User: The target is a Rieske (2Fe-2S) iron-sulfur domain protein from Deinococci, possibly just one domain of it. Where does this 73-residue minibinder sit on it?

Target: MTENLIDVGAASDFPDNTMHPLELAGRSVLLVHQGGRFYALENRCTHKAYPLHTGELLEGAVKCEWHGAKFNLETGKPTLPAVKKVRLYDVRVQDGRVLVAIQEA

Starting binder: SAEEREFRAFLRLLRRAIRLREPALMRHYIKAFIKANKSEASHLRFLRAIKKMPGSGEALEIFDELMKEFPPP

Advisor: The site centres on the target's stretch from D13 to P21. On binder helix 1, E6, A9, F10 and L13 surround target P15, and R12 forms a salt bridge with target D13. Helix 2 sets L25, H28 and Y29 against target M19, H20, P21 and H53. All structures and binding changes here are computed predictions, not measurements.

User: With the starting design as the running best, is the mutant carrying F10->S, L13->M and Y29->D a tighter or a looser binder?

Advisor: Far looser, by prediction. Originally, binder F10 rests on target P15 and T18, L13 lies against target P15 and H20, and Y29 hydrogen-bonds to that histidine. The mutant has no reliable placement. Trading two rings for small polar groups probably strips away packing, though no single substitution can be blamed.

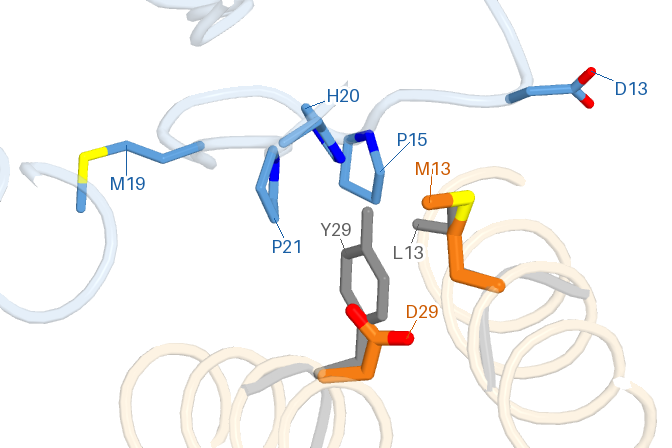
Binder L13->M and Y29->D are overlaid on the earlier pose near target P15, H20 and P21, with old side chains gray, new ones orange and target residues blue. The close-ups each come from a single predicted structure, whose polar contacts are dashed; the text counts only contacts that most of the models share.

User: Does the R12->K, Y29->N mutant bind more tightly than the running best?

Advisor: No, predicted binding is much weaker, and the pose is uncertain. Lysine keeps the charge that binder R12 offers target D13 but lacks arginine's forked tip, while asparagine may be too short to reach target H20 as Y29 does. Either could matter.

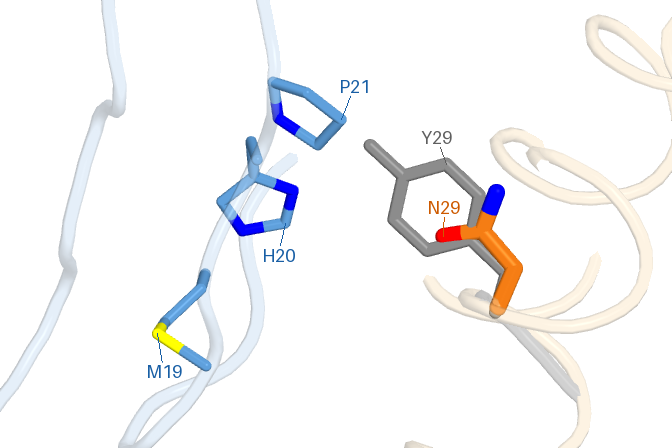
Binder Y29->N is overlaid on the earlier pose beside target M19, H20 and P21.

User: Does Y29->F alone bring about stronger binding?

Advisor: No, modelled binding weakens sharply. Binder Y29 both leans on target H20 and hydrogen-bonds to it, and phenylalanine keeps the ring without the hydroxyl. No dependable pose emerges, which suggests that the hydroxyl helps hold helix 2 in place.

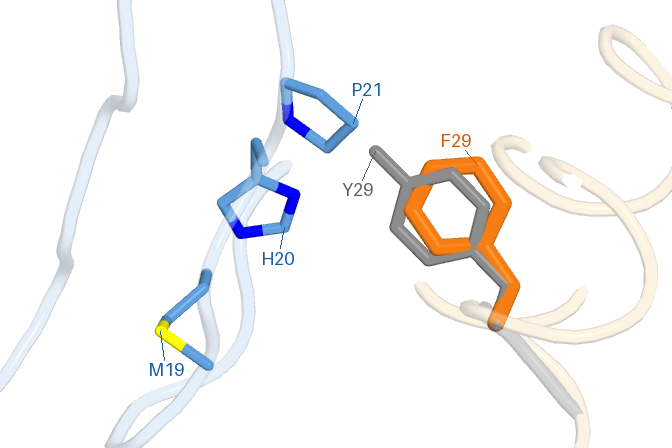
Binder Y29->F appears on the earlier pose with target M19, H20 and P21.

User: Compare the F10->I mutant with the running best: which binds more tightly?

Advisor: The running best, by a wide predicted margin. Binder F10 covers target P15 and T18, whereas the mutant cannot be placed with confidence. In this arrangement of the helices, a shorter, branched side chain may not span that patch.

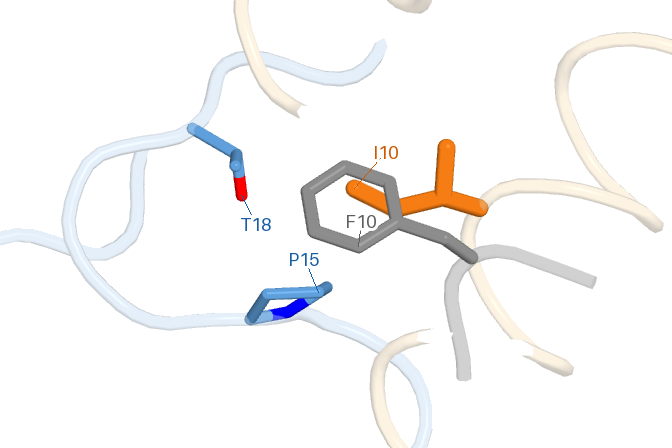
Binder F10->I is shown with target P15 and T18.

User: Does A9->R favour or disfavour binding?

Advisor: It strongly disfavours predicted binding. Binder A9 tucks its methyl group against target D13 and P15. Arginine might seem a good partner for the aspartate, but no convincing complex forms, perhaps because a long side chain crowds this close approach.

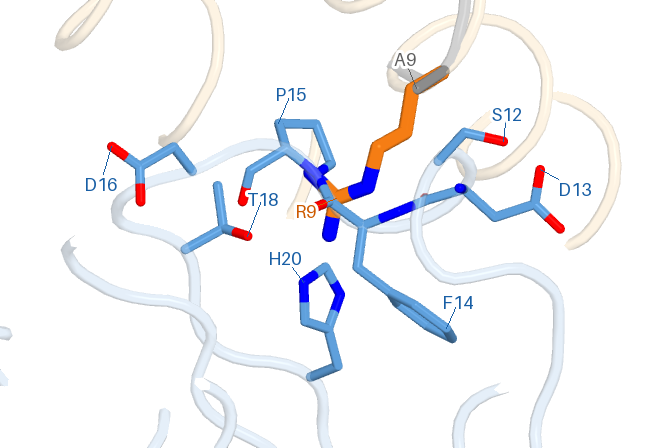
Binder A9->R is set on the earlier pose among target D13, F14, P15 and H20.

User: What would you anticipate from L13->H with Y29->Q?

Advisor: A steep decline in computed binding. Binder L13 gives target P15 and H20 a nonpolar surface, and Y29 gives that histidine a ring and a hydrogen bond. The mutant's contacts are unresolved, but two more polar side chains plausibly cover this patch less well.

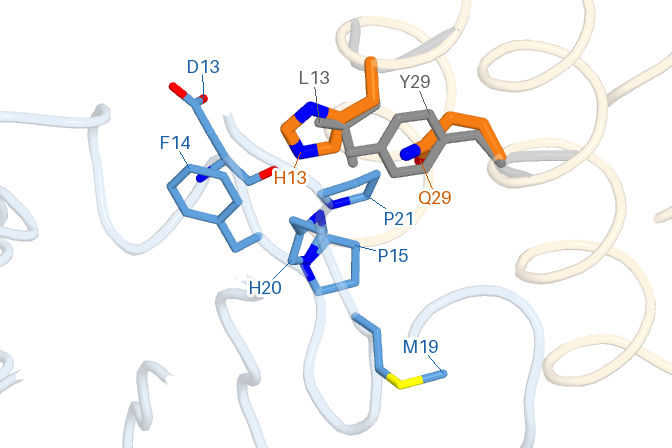
Binder L13->H and Y29->Q are superimposed on the earlier pose near target P15, M19 and H20.

User: Is the E6->K, L13->F mutant tighter or looser than the running best?

Advisor: Looser, as modelled. Binder E6 and L13 both touch target P15 from helix 1, and L13 also meets target H20. One substitution reverses a charge and the other adds a rigid ring that may fit poorly. With no trustworthy pose, the cause stays open.

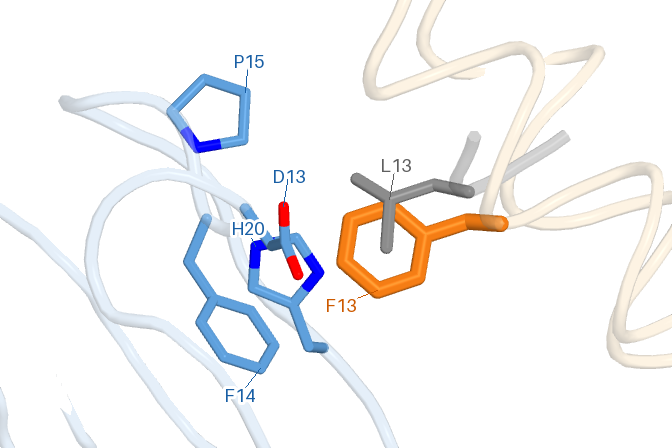
Binder L13->F is shown with target D13, F14, P15 and H20.

User: Does the mutant with E6->R, E61->A and E65->R bind more tightly?

Advisor: Yes, it is predicted to bind more tightly, and all three substitutions enter the running best. Binder R6 keeps the contact with target P15 and adds a hydrogen bond to the backbone of target D16. Binder positions 61 and 65, on helix 4, have no lasting target contact before or after. The new bond may help, as may a more positive binder facing an acidic stretch.

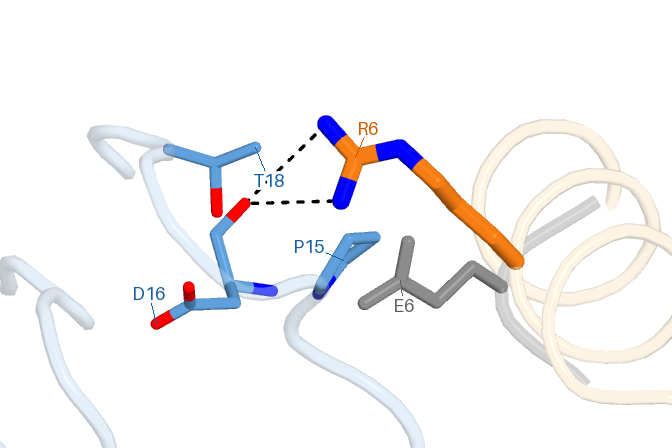
Binder E6->R is shown beside target P15, D16 and T18.

User: Do R6->M and R12->W strengthen binding further?

Advisor: No, expected binding falls greatly, leaving no clear pose. Methionine cannot reproduce binder R6's hydrogen bond to the target D16 backbone, and tryptophan cannot replace R12's salt bridge with target D13. Losing that charge pair is a plausible cause, though it is not isolated.

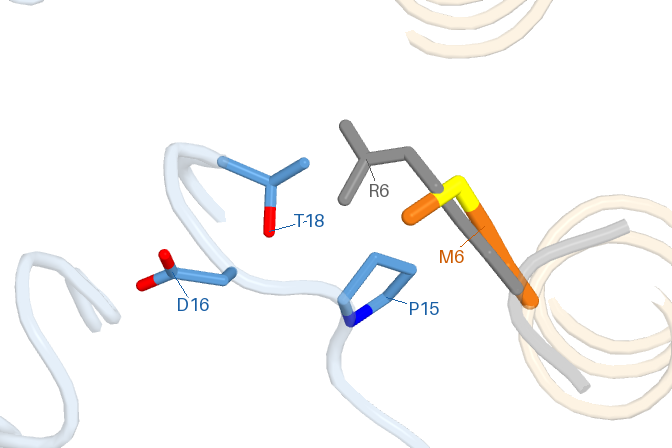
Binder R6->M is shown beside target P15, D16 and T18.

User: Which binds more tightly, the R16->I, H28->I mutant or the running best?

Advisor: The running best, by far, in the prediction. Binder R16 makes no persistent contact, but H28 hydrogen-bonds to the target M19 backbone and nestles against target M19, P21 and H53. The mutant's position is uncertain. Isoleucine's side chain cannot make such a bond, so binder position 28 is the likelier source of the loss.

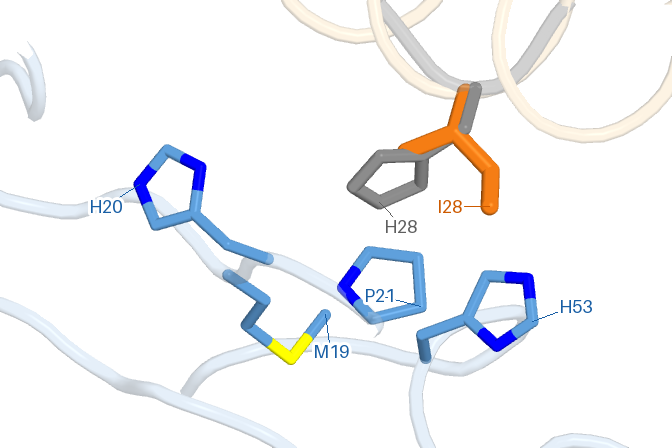
Binder H28->I is overlaid on the earlier pose near target M19, P21 and H53.

User: Do R6->A and H28->N favour or disfavour binding?

Advisor: They greatly favour predicted binding, and this mutant becomes the running best. Binder A6 loses the bond to target D16 and only grazes target P15. N28 hydrogen-bonds to the backbone of target H53 and G55, in place of histidine's bond to target M19.

The pose also shifts: binder E22 gains a hydrogen bond to target H53, L25 settles against that same histidine, and A24 meets target T54, while binder L13 leaves target F14. A compact amide may let helix 2 seat better, but shortening binder residue 6 could also permit the shift.

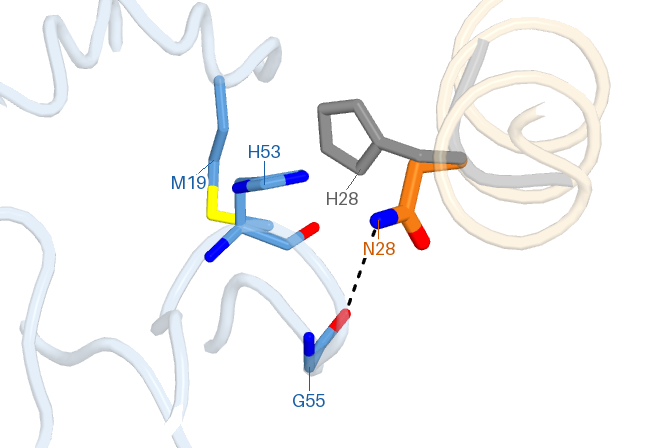
Binder H28->N is shown with target M19, H53 and G55, the old binder overlaid on the new pose.

User: What outcome would you expect from F10->Y, E22->H and A24->Q?

Advisor: A large drop in modelled binding, with a different pose. Binder residue 10 moves from target P15 and T18 to P21 and H53. Binder loop residue 22 trades its hydrogen bond to target H53 for one to D13. Binder residue 24 leaves target T54 to bond with target R97 and the D7 backbone. These new bonds apparently do not make up for the lost arrangement.

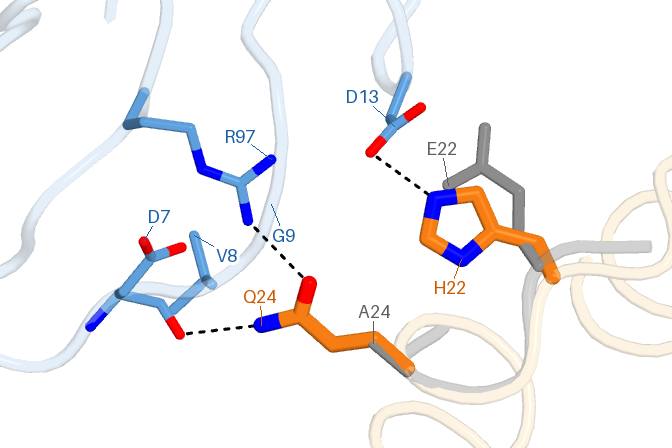
Binder A24->Q and E22->H are shown with target D7, D13 and R97, the old binder overlaid on the new pose.

User: Is the mutant with R5->P, L13->V and E22->K a tighter or a looser binder?

Advisor: Much looser, by prediction, and without a settled pose. In the running best, binder R5 brushes target S12, L13 covers target P15 and H20, and E22 hydrogen-bonds to target H53. Proline may disturb helix 1, valine has less reach, and lysine's charged tip cannot accept a hydrogen bond, so each could contribute.

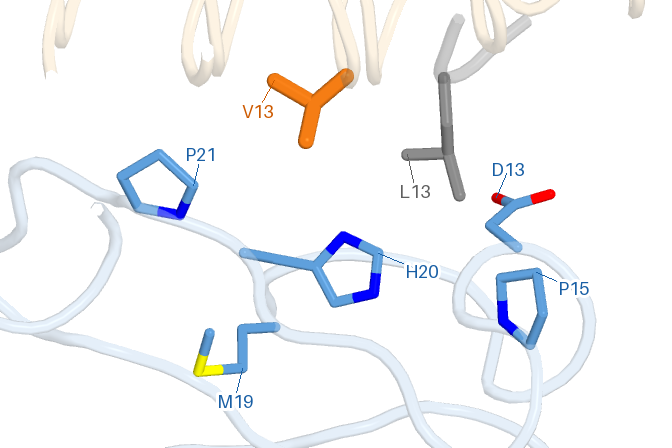
Binder L13->V is shown with target D13, P15 and H20.

User: Does the F10->A, L25->Y, Y29->L mutant bind more tightly than the running best?

Advisor: No, computed binding is far weaker. Binder A10 only skims target P15, where phenylalanine covers both P15 and T18. Binder Y25 keeps target P21 and gains a hydrogen bond and packing with H20, but gives up H53. Binder L29 retains target T18 while losing H20 and tyrosine's bond to the M19 backbone. The losses seem to outweigh what the new tyrosine adds.

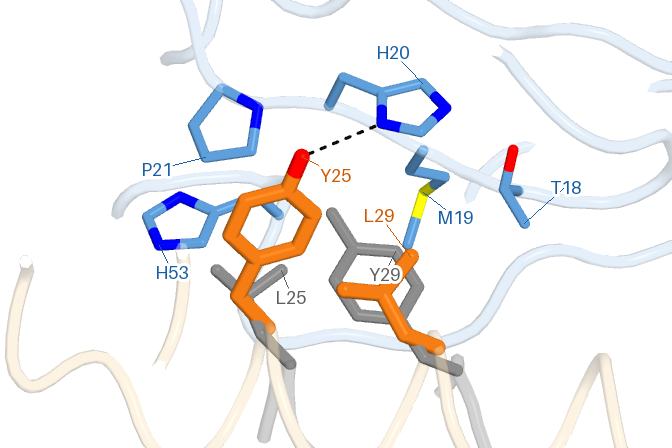
Binder L25->Y and Y29->L are shown with target T18, M19, H20, P21 and H53.

User: Do F10->V, R27->K and K31->D bring about stronger binding?

Advisor: No, predicted binding weakens greatly. Besides F10's contact with target P15 and T18, the running best has binder R27 bonded to the target T54 and G55 backbone, and K31 in a salt bridge with target E56. The mutant lacks a credible pose. Aspartate could repel that glutamate, though the other substitutions may also cost contacts.

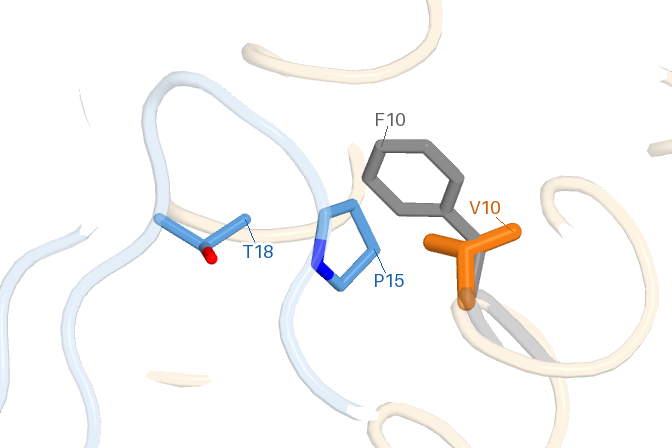
Binder F10->V is set on the earlier pose beside target P15 and T18.

User: Between the R12->I, E22->L mutant and the running best, which binds more tightly?

Advisor: The running best is expected to bind far more tightly. Binder I12 loses the salt bridge to target D13 and finds no stable partner, while L22 merely brushes target H53 where glutamate makes a hydrogen bond. Binder R27 also loses its bond to the target G55 backbone. Both substituted positions appear to need polar groups.

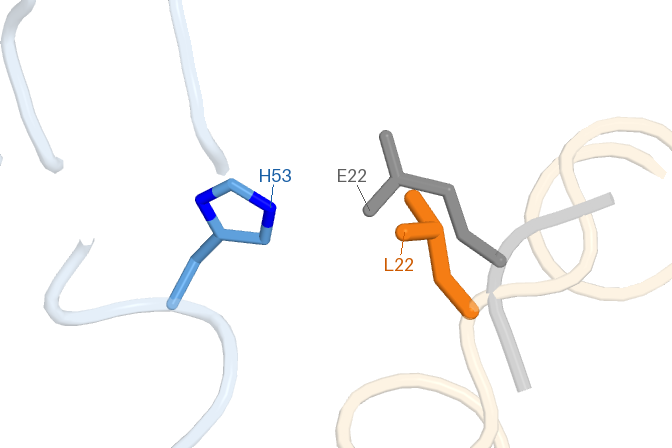
Binder E22->L is shown with target H53.

User: Is L25->F favourable or unfavourable for binding?

Advisor: Highly unfavourable, as modelled. Binder L25 fits against target P21 and H53, and with phenylalanine no well-defined complex emerges. Since both side chains are hydrophobic, shape is the likely issue: a broad, rigid ring may not fit where leucine does.

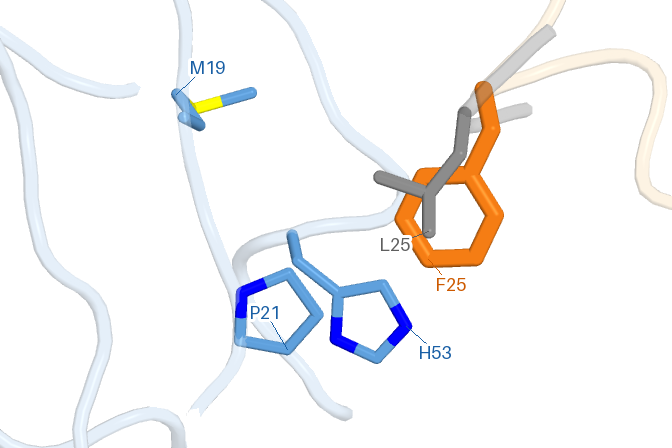
Binder L25->F is shown with target M19, P21 and H53.

User: What would you anticipate from F10->I in the present running best?

Advisor: An improvement in predicted binding, so it is carried forward. Binder I10 keeps target P15 but lets go of T18. Binder N28 now lies against target T18 and hydrogen-bonds to the backbone of target N17 and M19, giving up G55. Binder R27 loses its bond to the target T54 backbone, and Y29 its packing on target H20.

The same substitution fares very badly in the starting design, which has H28. The smaller side chain may free room around target T18 that asparagine can use, although the two backgrounds differ elsewhere too.

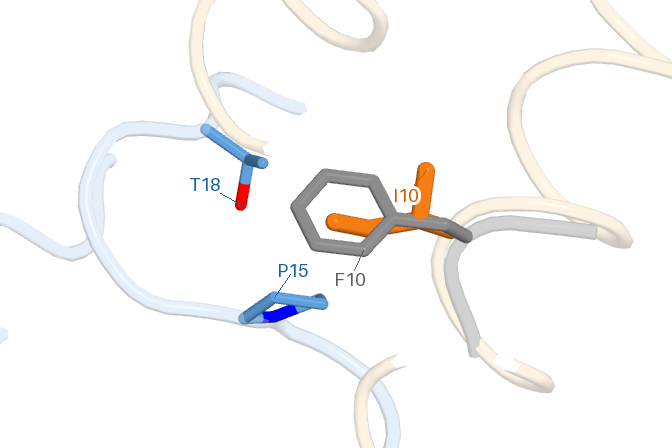
Binder F10->I is shown beside target P15 and T18.

User: Relative to the running best, is the I34->L, L44->K mutant tighter or looser?

Advisor: Tighter, by prediction, and both substitutions are kept. Neither binder position 34 on helix 2 nor 44 on helix 3 touches the target consistently, before or after, so the contacts do not explain the gain. An effect on the binder's own helix packing is possible.

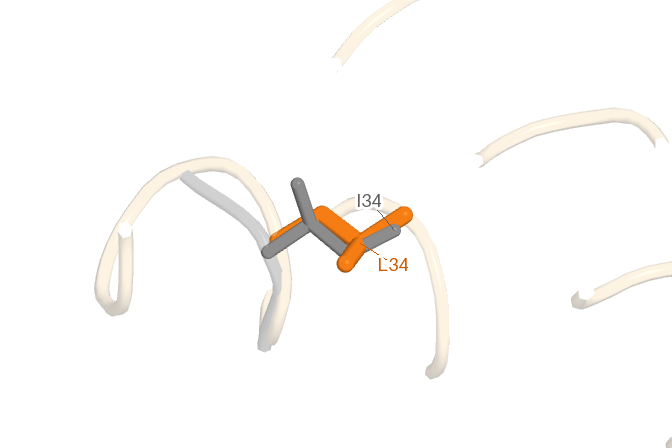
Binder I34->L is shown, with no target residue near enough to draw.

User: Which design is best overall, and what does this target want from a binder?

Advisor: The best is that last mutant, predicted to bind far better than the start. It carries E6->A, F10->I, H28->N, I34->L, L44->K, E61->A and E65->R.

Final binder: SAEERAFRAILRLLRRAIRLREPALMRNYIKAFLKANKSEASHKRFLRAIKKMPGSGEALAIFDRLMKEFPPP

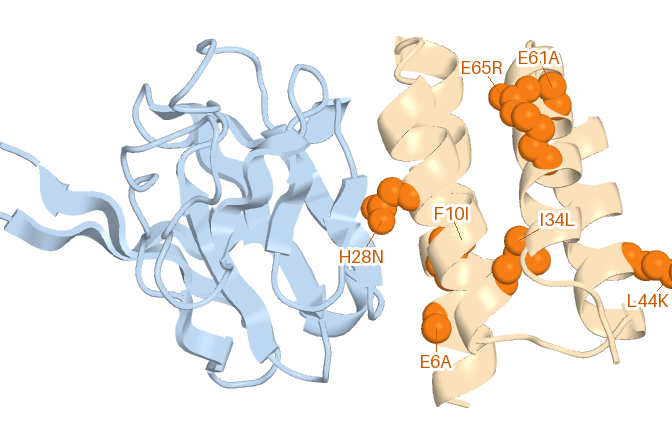
The whole final complex is shown with the target pale blue, the binder pale orange and side chains that differ from the start as orange spheres.

On binder helix 1, the predictions favour nonpolar side chains around target P15: a small A9, L13 reaching to target H20, and isoleucine at 10, which helps only in the later background containing N28. Charge pairs flank the site, binder R12 with target D13 and binder K31 with target E56.

On helix 2, they favour side chains that hydrogen-bond to the target's backbone: N28 to target N17 and M19, and Y29, with its hydroxyl, to target M19. Binder L25 supplies an aliphatic fit against target M19, P21 and H53, and loop residue E22 hydrogen-bonds to that histidine. The small binder residues A24 and A32 rest on target T54 and N17.

Single substitutions argue against arginine at binder position 9 and phenylalanine at 25 or 29. Combined ones argue, less directly, against hydrophobic residues at 12, 22 or 28, replacing L13, and reversing the charge at 22 or 31.